# Edits to a minibinder against the methyltransferase RsmD

The surface covered by the binder combined a partly charged helix, an adjoining loop with polar and hydrophobic side chains, and a patch of loop and strand nearer the C terminus. It belonged to RsmD, the 16S rRNA (guanine(966)-N(2))-methyltransferase of a Clostridiaceae bacterium. The 63-residue minibinder met it with an N-terminal loop and three helices.

Target sequence: MPKVIAGSARGRKLKAPPGERTRPTGARTKEAMFSAIEARLNLDYIRVLDLFAGSGQLGIEALSRGANYCVFVEQQRRTAGIIRENLALCGLQDRSKVFPTRVQVALNVLGRENSSPFDLVLLDPPYKDVPHLWPEIFQSLVKNKLLRAGALIVMEHDKEFEGMDFVTDLKLLKRCQYGNAMLSFSIYTPL

Starting binder: DFDDKDVPSDGTPEERRARHRARAMRDPGYGYHHYLRVAVFDGKITEEQYARLFLQMVAALAQ

The two are predicted to dock like this:
């Protein structure tokens, strides 16, 4: 069962969909992730995009720690409903939006609505899909003007994946291993 | 450098803000980048102005 680690919703236990793996190592990975994020980024004025959101635990952690706004994308409608329940439990619904769609659809909608760009993008896709998904997602983020210059992009992936900074606009800052998970931190610097 | 071992994972909001202010004094790029984010959030500059100023900062710091 995911738990909010810090901030205004600290200690809240989040609902998870049936069959979603919620493990103690996931909690330690989330703690390490946000320690690294806050070492780089003051959350108080930023917009967050949580792709492949699941229960919403990553985006909710960011909001609890002071992030201004979070958009959650989760294609399974039941799971998207759980995100809304968790946001309500944490008192965070007014600083959030939930897209119950595929990622590409949500990004295109955000583009058509002229959404303000994001400062932090969190990705936890299925590991075997990462090599082909990431380049397409990045291209869609840029096409739709959803990345602020200097945006921090954080992805959980398996340790075999090395394609995080596949273009010069992305600079890999750090890779850290935590159990079977690898976290990559990259910065978007368009030139 | 990017080292998360020097940043406590918890603390009061005031303690976290003080840590960021201290970092900004040691690292002018970090401080200016945060200033730009506040400025665009407050509507003092546009998104286009933010992007130009950020990239100018990156170029200046690369010298």
């Amino acid at each position: 069962m995911p738990k909010v680690i810090a901030g205004s919703a600290r200690g809240r236990k989040l609902k998870a969909p049936p069959g979603e793996r919620t493990r103690p190592t996931g909690a330690r990975t989330k703690e390490a992730m946000f320690s690294a994020i806050e070492a780089r980024l003051n959350l108080d004025y930023i917009r967050v995009l949580d792709l492949f959101a699941g229960s919403g635990q990553l985006g909710i952690e960011a909001l609890s720690r002071g992030a201004n706004y979070c958009v959650f994308v989760e294609q399974q409608r039941r799971t998207a409903g759980i995100i809304r329940e968790n946001l309500a439990l944490c008192g965070l619904q007014d600083r959030s939006k939930v897209f119950p769609t595929r990622v590409q659809v949500a990004l295109n909608v955000l583009g058509r609505e002229n959404s303000s760009p994001f400062d932090l993008v969190l990705l936890d896709p299925p590991y075997k899909d990462v090599p082909h998904l990431w380049p397409e997602i990045f291209q869609s983020l840029v096409k739709n003007k959803l990345l602020r210059a200097g945006a921090l992009i954080v992805m959980e992936h398996d340790k075999e994946f090395e394609g995080m900074d596949f273009v010069t606009d992305l600079k890999l800052l750090k890779r850290c291993q935590y159990g079977n998970a690898m976290l990559s931190f990259s910065i978007y610097t368009p030139l | 450098d990017f080292d998360d071992k020097d940043v406590p994972s918890d603390g009061t909001p005031e303690e976290r803000r003080a840590r960021h202010r201290a970092r900004a004094m040691r690292d002018p790029g970090y401080g200016y980048h945060h200033y730009l984010r506040v400025a665009v959030f407050d509507g003092k500059i546009t998104e286009e102005q933010y992007a130009r100023l950020f990239l100018q900062m990156v170029a200046a710091l690369a010298q």

All structures and outcomes were computed by comparing predicted interfaces, and none was measured. Each design was made from, and compared with, the best one so far, called the baseline.

## L to F at position 55

In the binder's third helix, L55 rested against the target's terminal P190 and L191. With phenylalanine there, the design was predicted to bind about as well, and the baseline stood. F55 held no steady contact, suggesting that this edge contributed little.

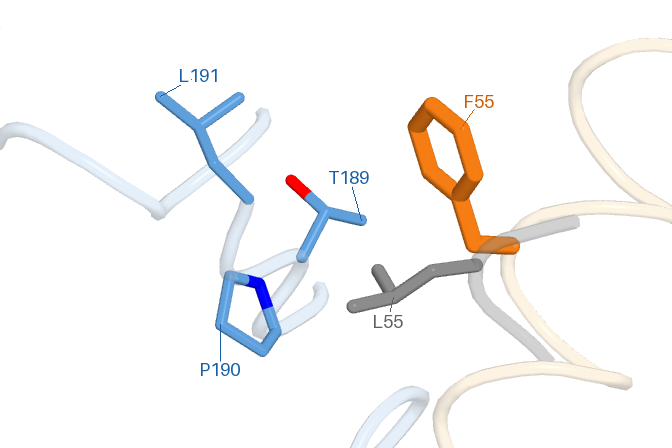
L to F at position 55 beside target T189, P190 and L191, with the old side chain gray, the new one orange and target residues blue. In every panel, a dashed line is a polar contact in that particular model; the text follows the consensus of the predictions, so the two can differ.

## V to F at position 7, F to Y at 41, D to H at 42

The binder's loop residue V7 touched target A39 and hydrogen-bonded to S35 through its backbone. In the second helix, F41 lay against target Y45 and N68, while D42 had no lasting partner.

This design was predicted to bind better and became the baseline. F7 extended to target E38, Y41 added a hydrogen bond to N68, and H42 reached Y45. Binder S9 also bonded to target R65. The added ring surface and hydroxyl plausibly helped, though no edit could be credited alone.

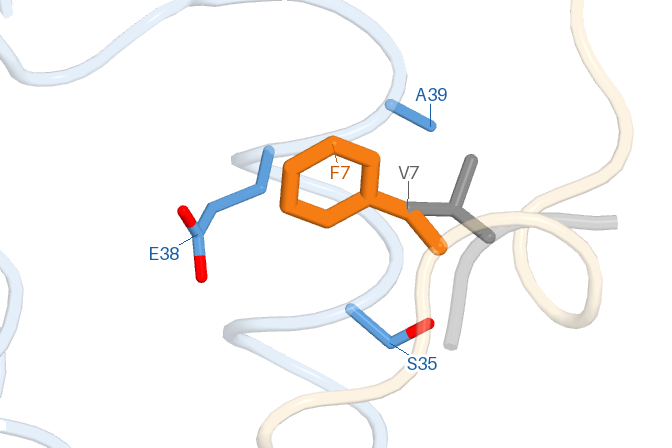
V to F at position 7, with target S35, E38 and A39.

## S to Y at position 9, F to I at 54

Binder S9, in the loop, hydrogen-bonded to target R65, and F54, in the third helix, covered A149 and G150. The edited binder was predicted to bind far worse, and could not be placed reliably. Tyrosine may have crowded the serine's site, or isoleucine may have fitted poorly where a flat ring had lain.

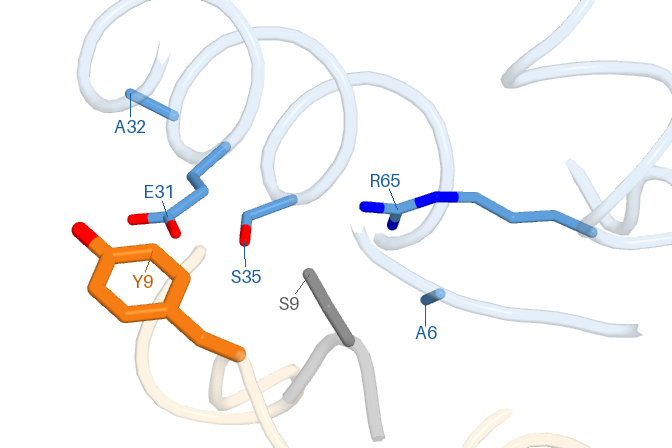
S to Y at position 9, near target E31, S35 and R65.

## F to L at position 7, F to V at 54

These edits removed the binder's rings from target E38 and A39 (F7) and from A149 and G150 (F54). The result was predicted to bind far worse, with no dependable arrangement of the complex. Both replacements were hydrophobic, so size or shape probably mattered at one site or both.

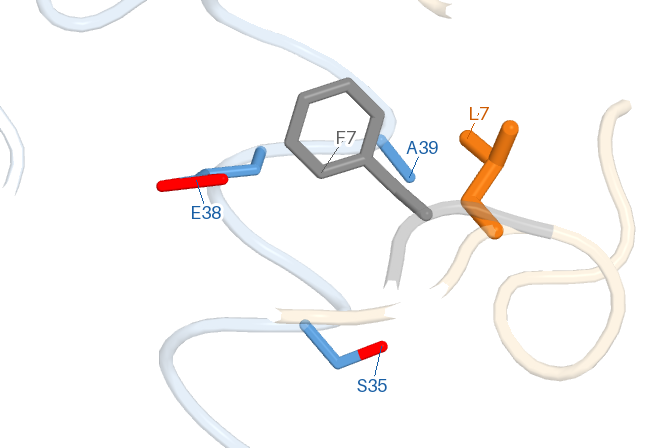
F to L at position 7, beside target S35, E38 and A39.

## Y to H at position 50

In the third helix, binder Y50 leaned on target R148 and A149 and hydrogen-bonded to the A149 backbone. The histidine design was predicted to bind better and replaced the baseline.

H50 retained only the R148 contact. Elsewhere, binder H20 gained a hydrogen bond to target E38, while Y41 lost its bond to N68. The smaller ring may have let the binder settle differently, but the contacts did not clearly explain the gain.

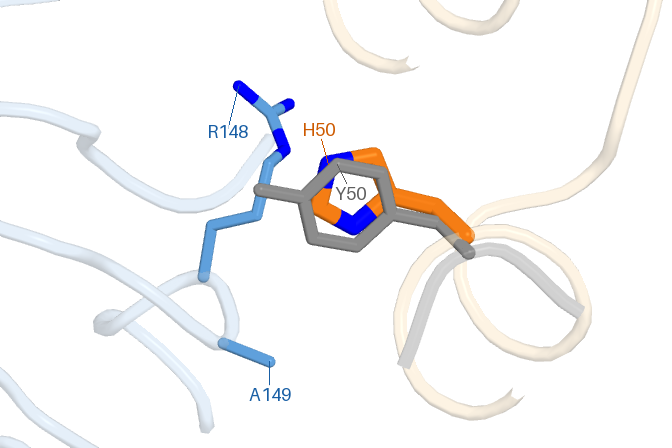
Y to H at position 50, with target R148 and A149.

## F to Y at position 7, H to R at 20

Binder F7 lay across target S35, E38 and A39. H20, in the first helix, bonded to E38 and touched N42. The design was predicted to bind worse and was set aside.

Y7 only grazed S35. R20 left E38, forming a salt bridge with target D44 and a hydrogen bond with N42. These new pairings apparently did not make up for a looser hold on the target helix.

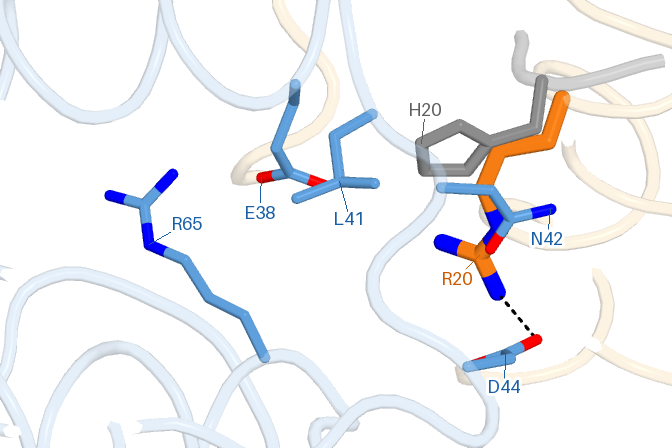
H to R at position 20, among target E38, N42 and D44.

## S to D at position 9, Y to R at 30, H to D at 42

Binder S9 bonded to target E31 and R65. Y30, in the second helix, covered A39 through N42 and bonded to the backbone of E38 and N42, while H42 merely brushed Y45.

The combination was predicted to bind far worse, and its placement was uncertain. Charge repulsion was one possible cause, with aspartate introduced near target E31 and arginine near R40. Losing the broadly engaged tyrosine was another.

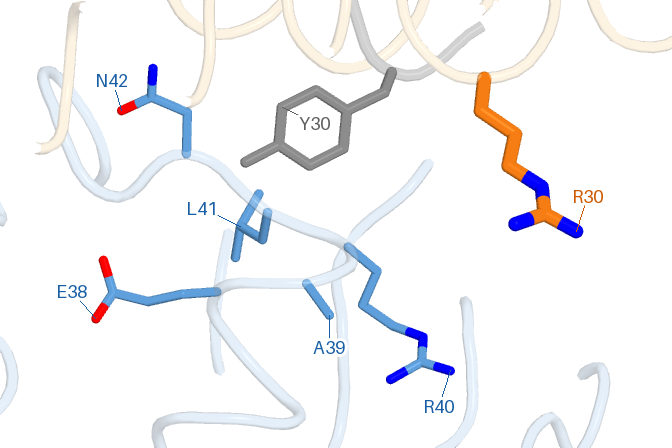
Y to R at position 30, laid onto the earlier design's pose beside target E38 through N42.

## F to H at position 2, P to V at 8, R to P at 37

In the binder's loop, F2 contacted target R40, L173 and K174, and P8 skimmed S35. R37, in the second helix, touched I46 and formed a salt bridge with D119.

Predicted binding was far worse, with no trustworthy model of the complex. Proline lacks the amide hydrogen that a helix needs and may have distorted this one, although the loop edits could also have contributed.

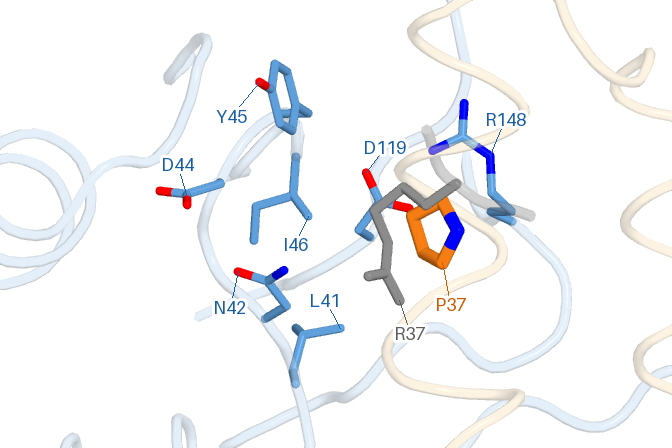
R to P at position 37, near target Y45, I46 and D119.

## S to G at position 9, Y to M at 41, F to P at 54

Binder S9 bonded to target E31 and R65, Y41 rested on Y45 and N68, and F54 covered A149 and G150. This design was predicted to bind far worse and found no convincing position on the target. It gave up a bonding hydroxyl and aromatic surface while putting proline in a helix, any of which could have been costly.

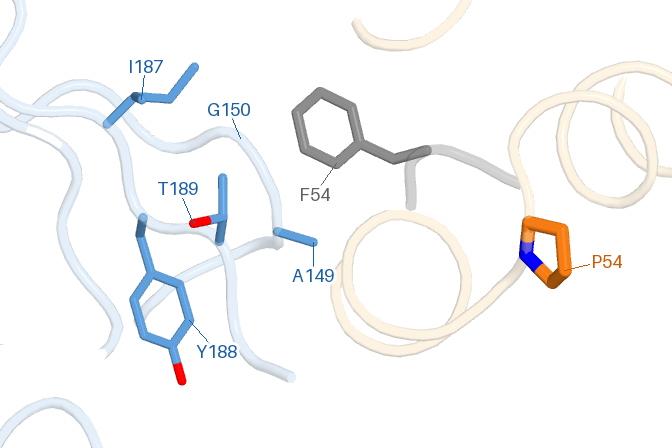
F to P at position 54, laid onto the earlier design's pose near target A149, G150 and I187.

## Y to W at position 30, R to M at 37

Binder Y30 spanned target E38 through N42, and R37 paired with D119 beside I46. Together, the edits gave a design predicted to bind far worse.

W30 bonded to the backbone of target E38 and A39 but no longer to N42. M37 touched L41, I46 and D119 without a salt bridge, and binder H20 lost E38. The bulkier tryptophan may have disturbed neighbouring contacts, though its effect was not isolated.

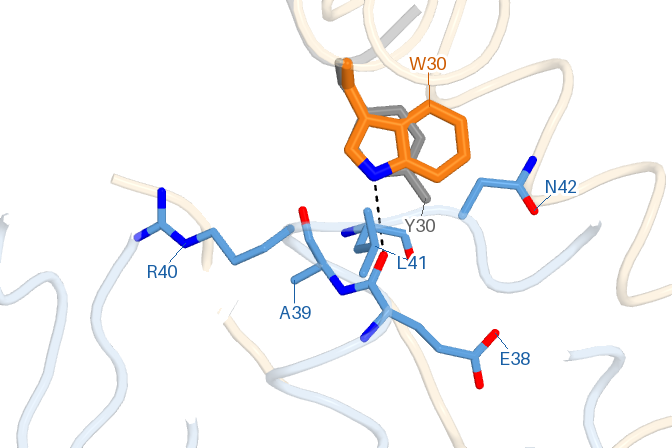
Y to W at position 30, against target E38 through N42.

## R to I at position 37, V to L at 40

In the second helix, binder R37 still bridged to target D119 and touched I46, while V40 scarcely reached R148. The pair was predicted to bind better and was carried forward as the baseline.

I37 settled against target Y45 and I46, and the longer L40 packed against R148. Nonpolar contact seemed to compensate for the lost salt bridge, which made that loss an unlikely sole explanation for the preceding result.

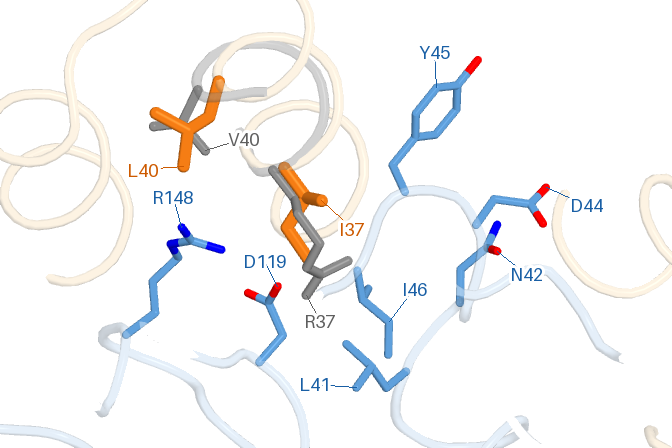
R to I at position 37 and V to L at 40, with target Y45, I46, D119 and R148.

## F to M at position 7, H to F at 20, H to K at 33

Binder F7 contacted target S35, E38 and A39, H20 bonded to E38, and H33, in the second helix, touched G150. The new design was predicted to bind worse.

M7 lost target S35, and F20, whose side chain could not hydrogen-bond, kept only N42. K33 gained a bond to the G150 backbone, but this seemingly could not offset the losses along the target helix.

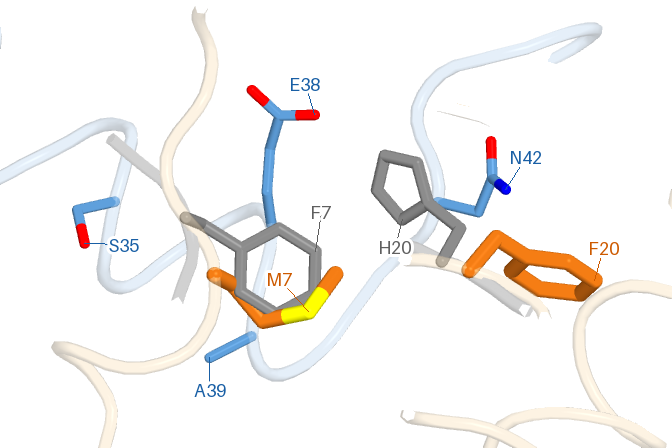
F to M at position 7 and H to F at 20, with target S35, E38, A39 and N42.

## I to L at position 37, L to T at 40

Binder I37 sat against target Y45 and I46, and L40 against R148. Predicted binding was essentially unchanged, so the baseline remained.

L37 and T40 made only glancing contacts, while binder H50 gained a hydrogen bond to the target's A149 backbone. Either that bond compensated, or tight packing at these positions was dispensable.

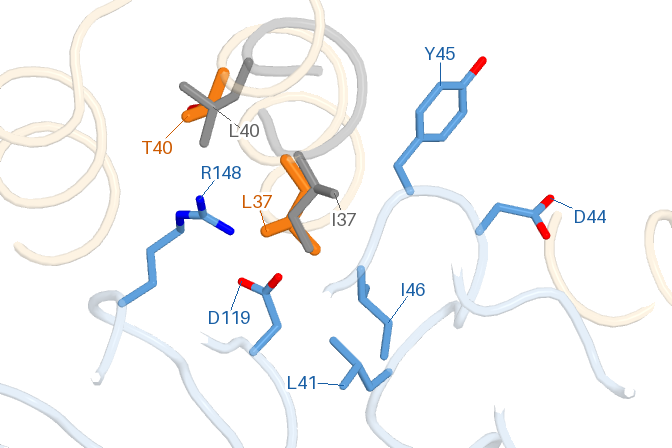
I to L at position 37 and L to T at 40, near target Y45, I46, D119 and R148.

## H to Y at position 33, V to I at 38, F to N at 54

Binder H33 touched target G150, V38 in the same helix touched Y45, and F54 covered A149 and G150. This version was predicted to bind far worse.

Y33 and I38 kept those partners, whereas N54 traded packing for a hydrogen bond to the A149 backbone. The binder shifted, and its loop lost contacts with target E38, R40 and R65. Removal of F54 was the leading suspect, since every design lacking it had fared badly, though always alongside other edits.

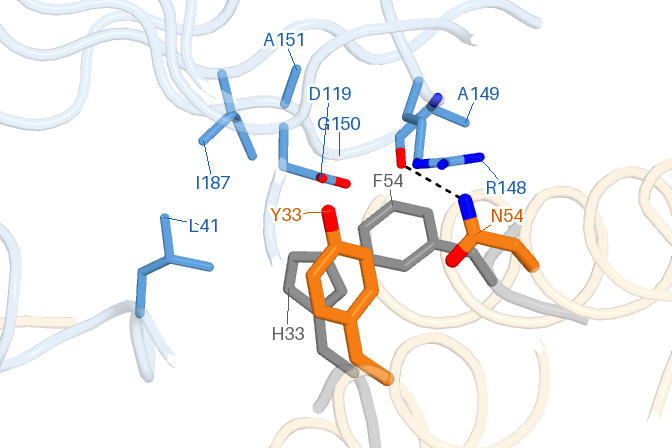
H to Y at position 33 and F to N at 54, around target R148, A149 and G150.

## H to R at position 20, Y to H at 41

Binder H20 engaged target E38 and N42, while Y41 lay against Y45 and N68. The design was predicted to bind worse than the baseline.

R20 again exchanged target E38 for D44, H41 lost N68, and binder Y30 lost its bond to the N42 backbone. Every replacement of H20 had forfeited E38, suggesting that histidine's length and hydrogen bonding suited this site.

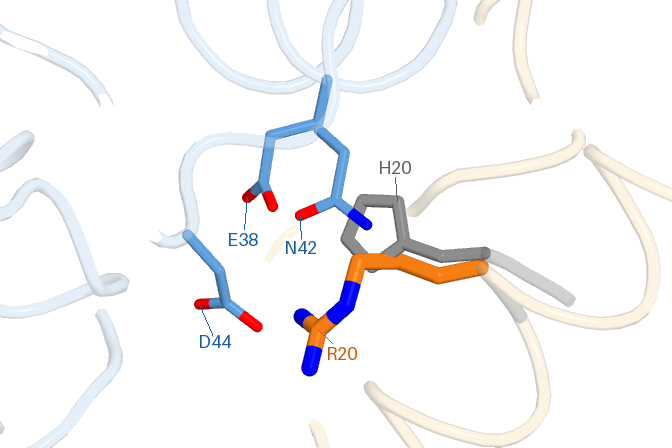
H to R at position 20, with target E38, N42 and D44.

## D to W at position 4, H to L at 34

The binder's loop residue D4 formed salt bridges with target R40 and K174 and touched S35 and A36. H34, in the second helix, contacted N42 and D44. With these edits, the binder was predicted to bind far worse.

W4 retained only target A36 and L34 only N42, while binder Y30 lost L41 and N42. Nonpolar side chains probably suited these charged surroundings poorly.

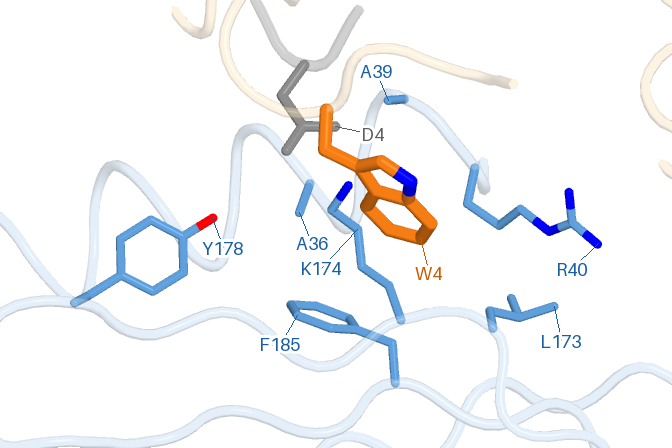
D to W at position 4, near target A36, R40 and K174.

## The resulting binder

The best design overall came from R to I at position 37 and V to L at 40, and it inherited F7, Y41, H42 and H50. It was predicted to bind far better than the starting binder, with a confidently modelled interface.

Final binder: DFDDKDFPSDGTPEERRARHRARAMRDPGYGYHHYLIVALYHGKITEEQHARLFLQMVAALAQ

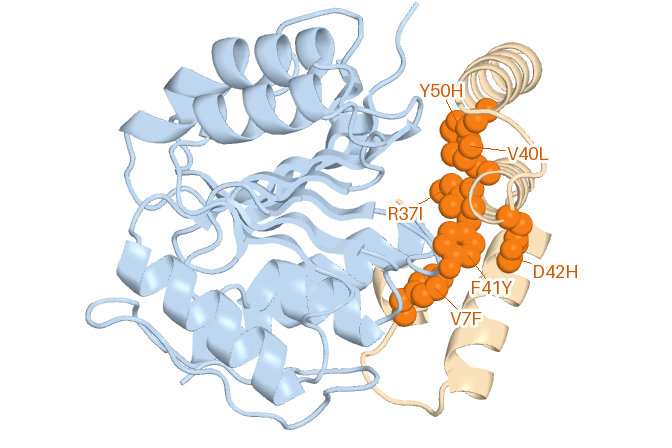
The whole final complex, with the target pale blue, the binder pale orange and the side chains that differ from the start as orange spheres.

## What the predictions favored

Along the target helix, the predictions favored an acidic residue at binder position 4 facing R40 and K174, phenylalanine at 7 over S35, E38 and A39, and a small hydroxyl-bearing residue at 9 between E31 and R65. Histidine at 20 held target E38, and tyrosine at 30 joined the helix end to the following loop through packing and backbone hydrogen bonds.

Around target Y45, I46 and N68, they favored isoleucine or leucine at binder position 37 and tyrosine at 41. At target R148 through G150, they favored histidine over tyrosine at 50 and a retained phenylalanine at 54. Positions 40 and 55 appeared more tolerant.

The edits to avoid were replacements of binder D4, F7, S9, H20, Y30 or F54, and prolines within the helices. Most of these were tested only in combination, so their individual effects remained inferences. A new salt bridge or hydrogen bond did not in itself improve predicted binding, and the favored designs were those that preserved the hold on both the target helix and the A149 and G150 patch.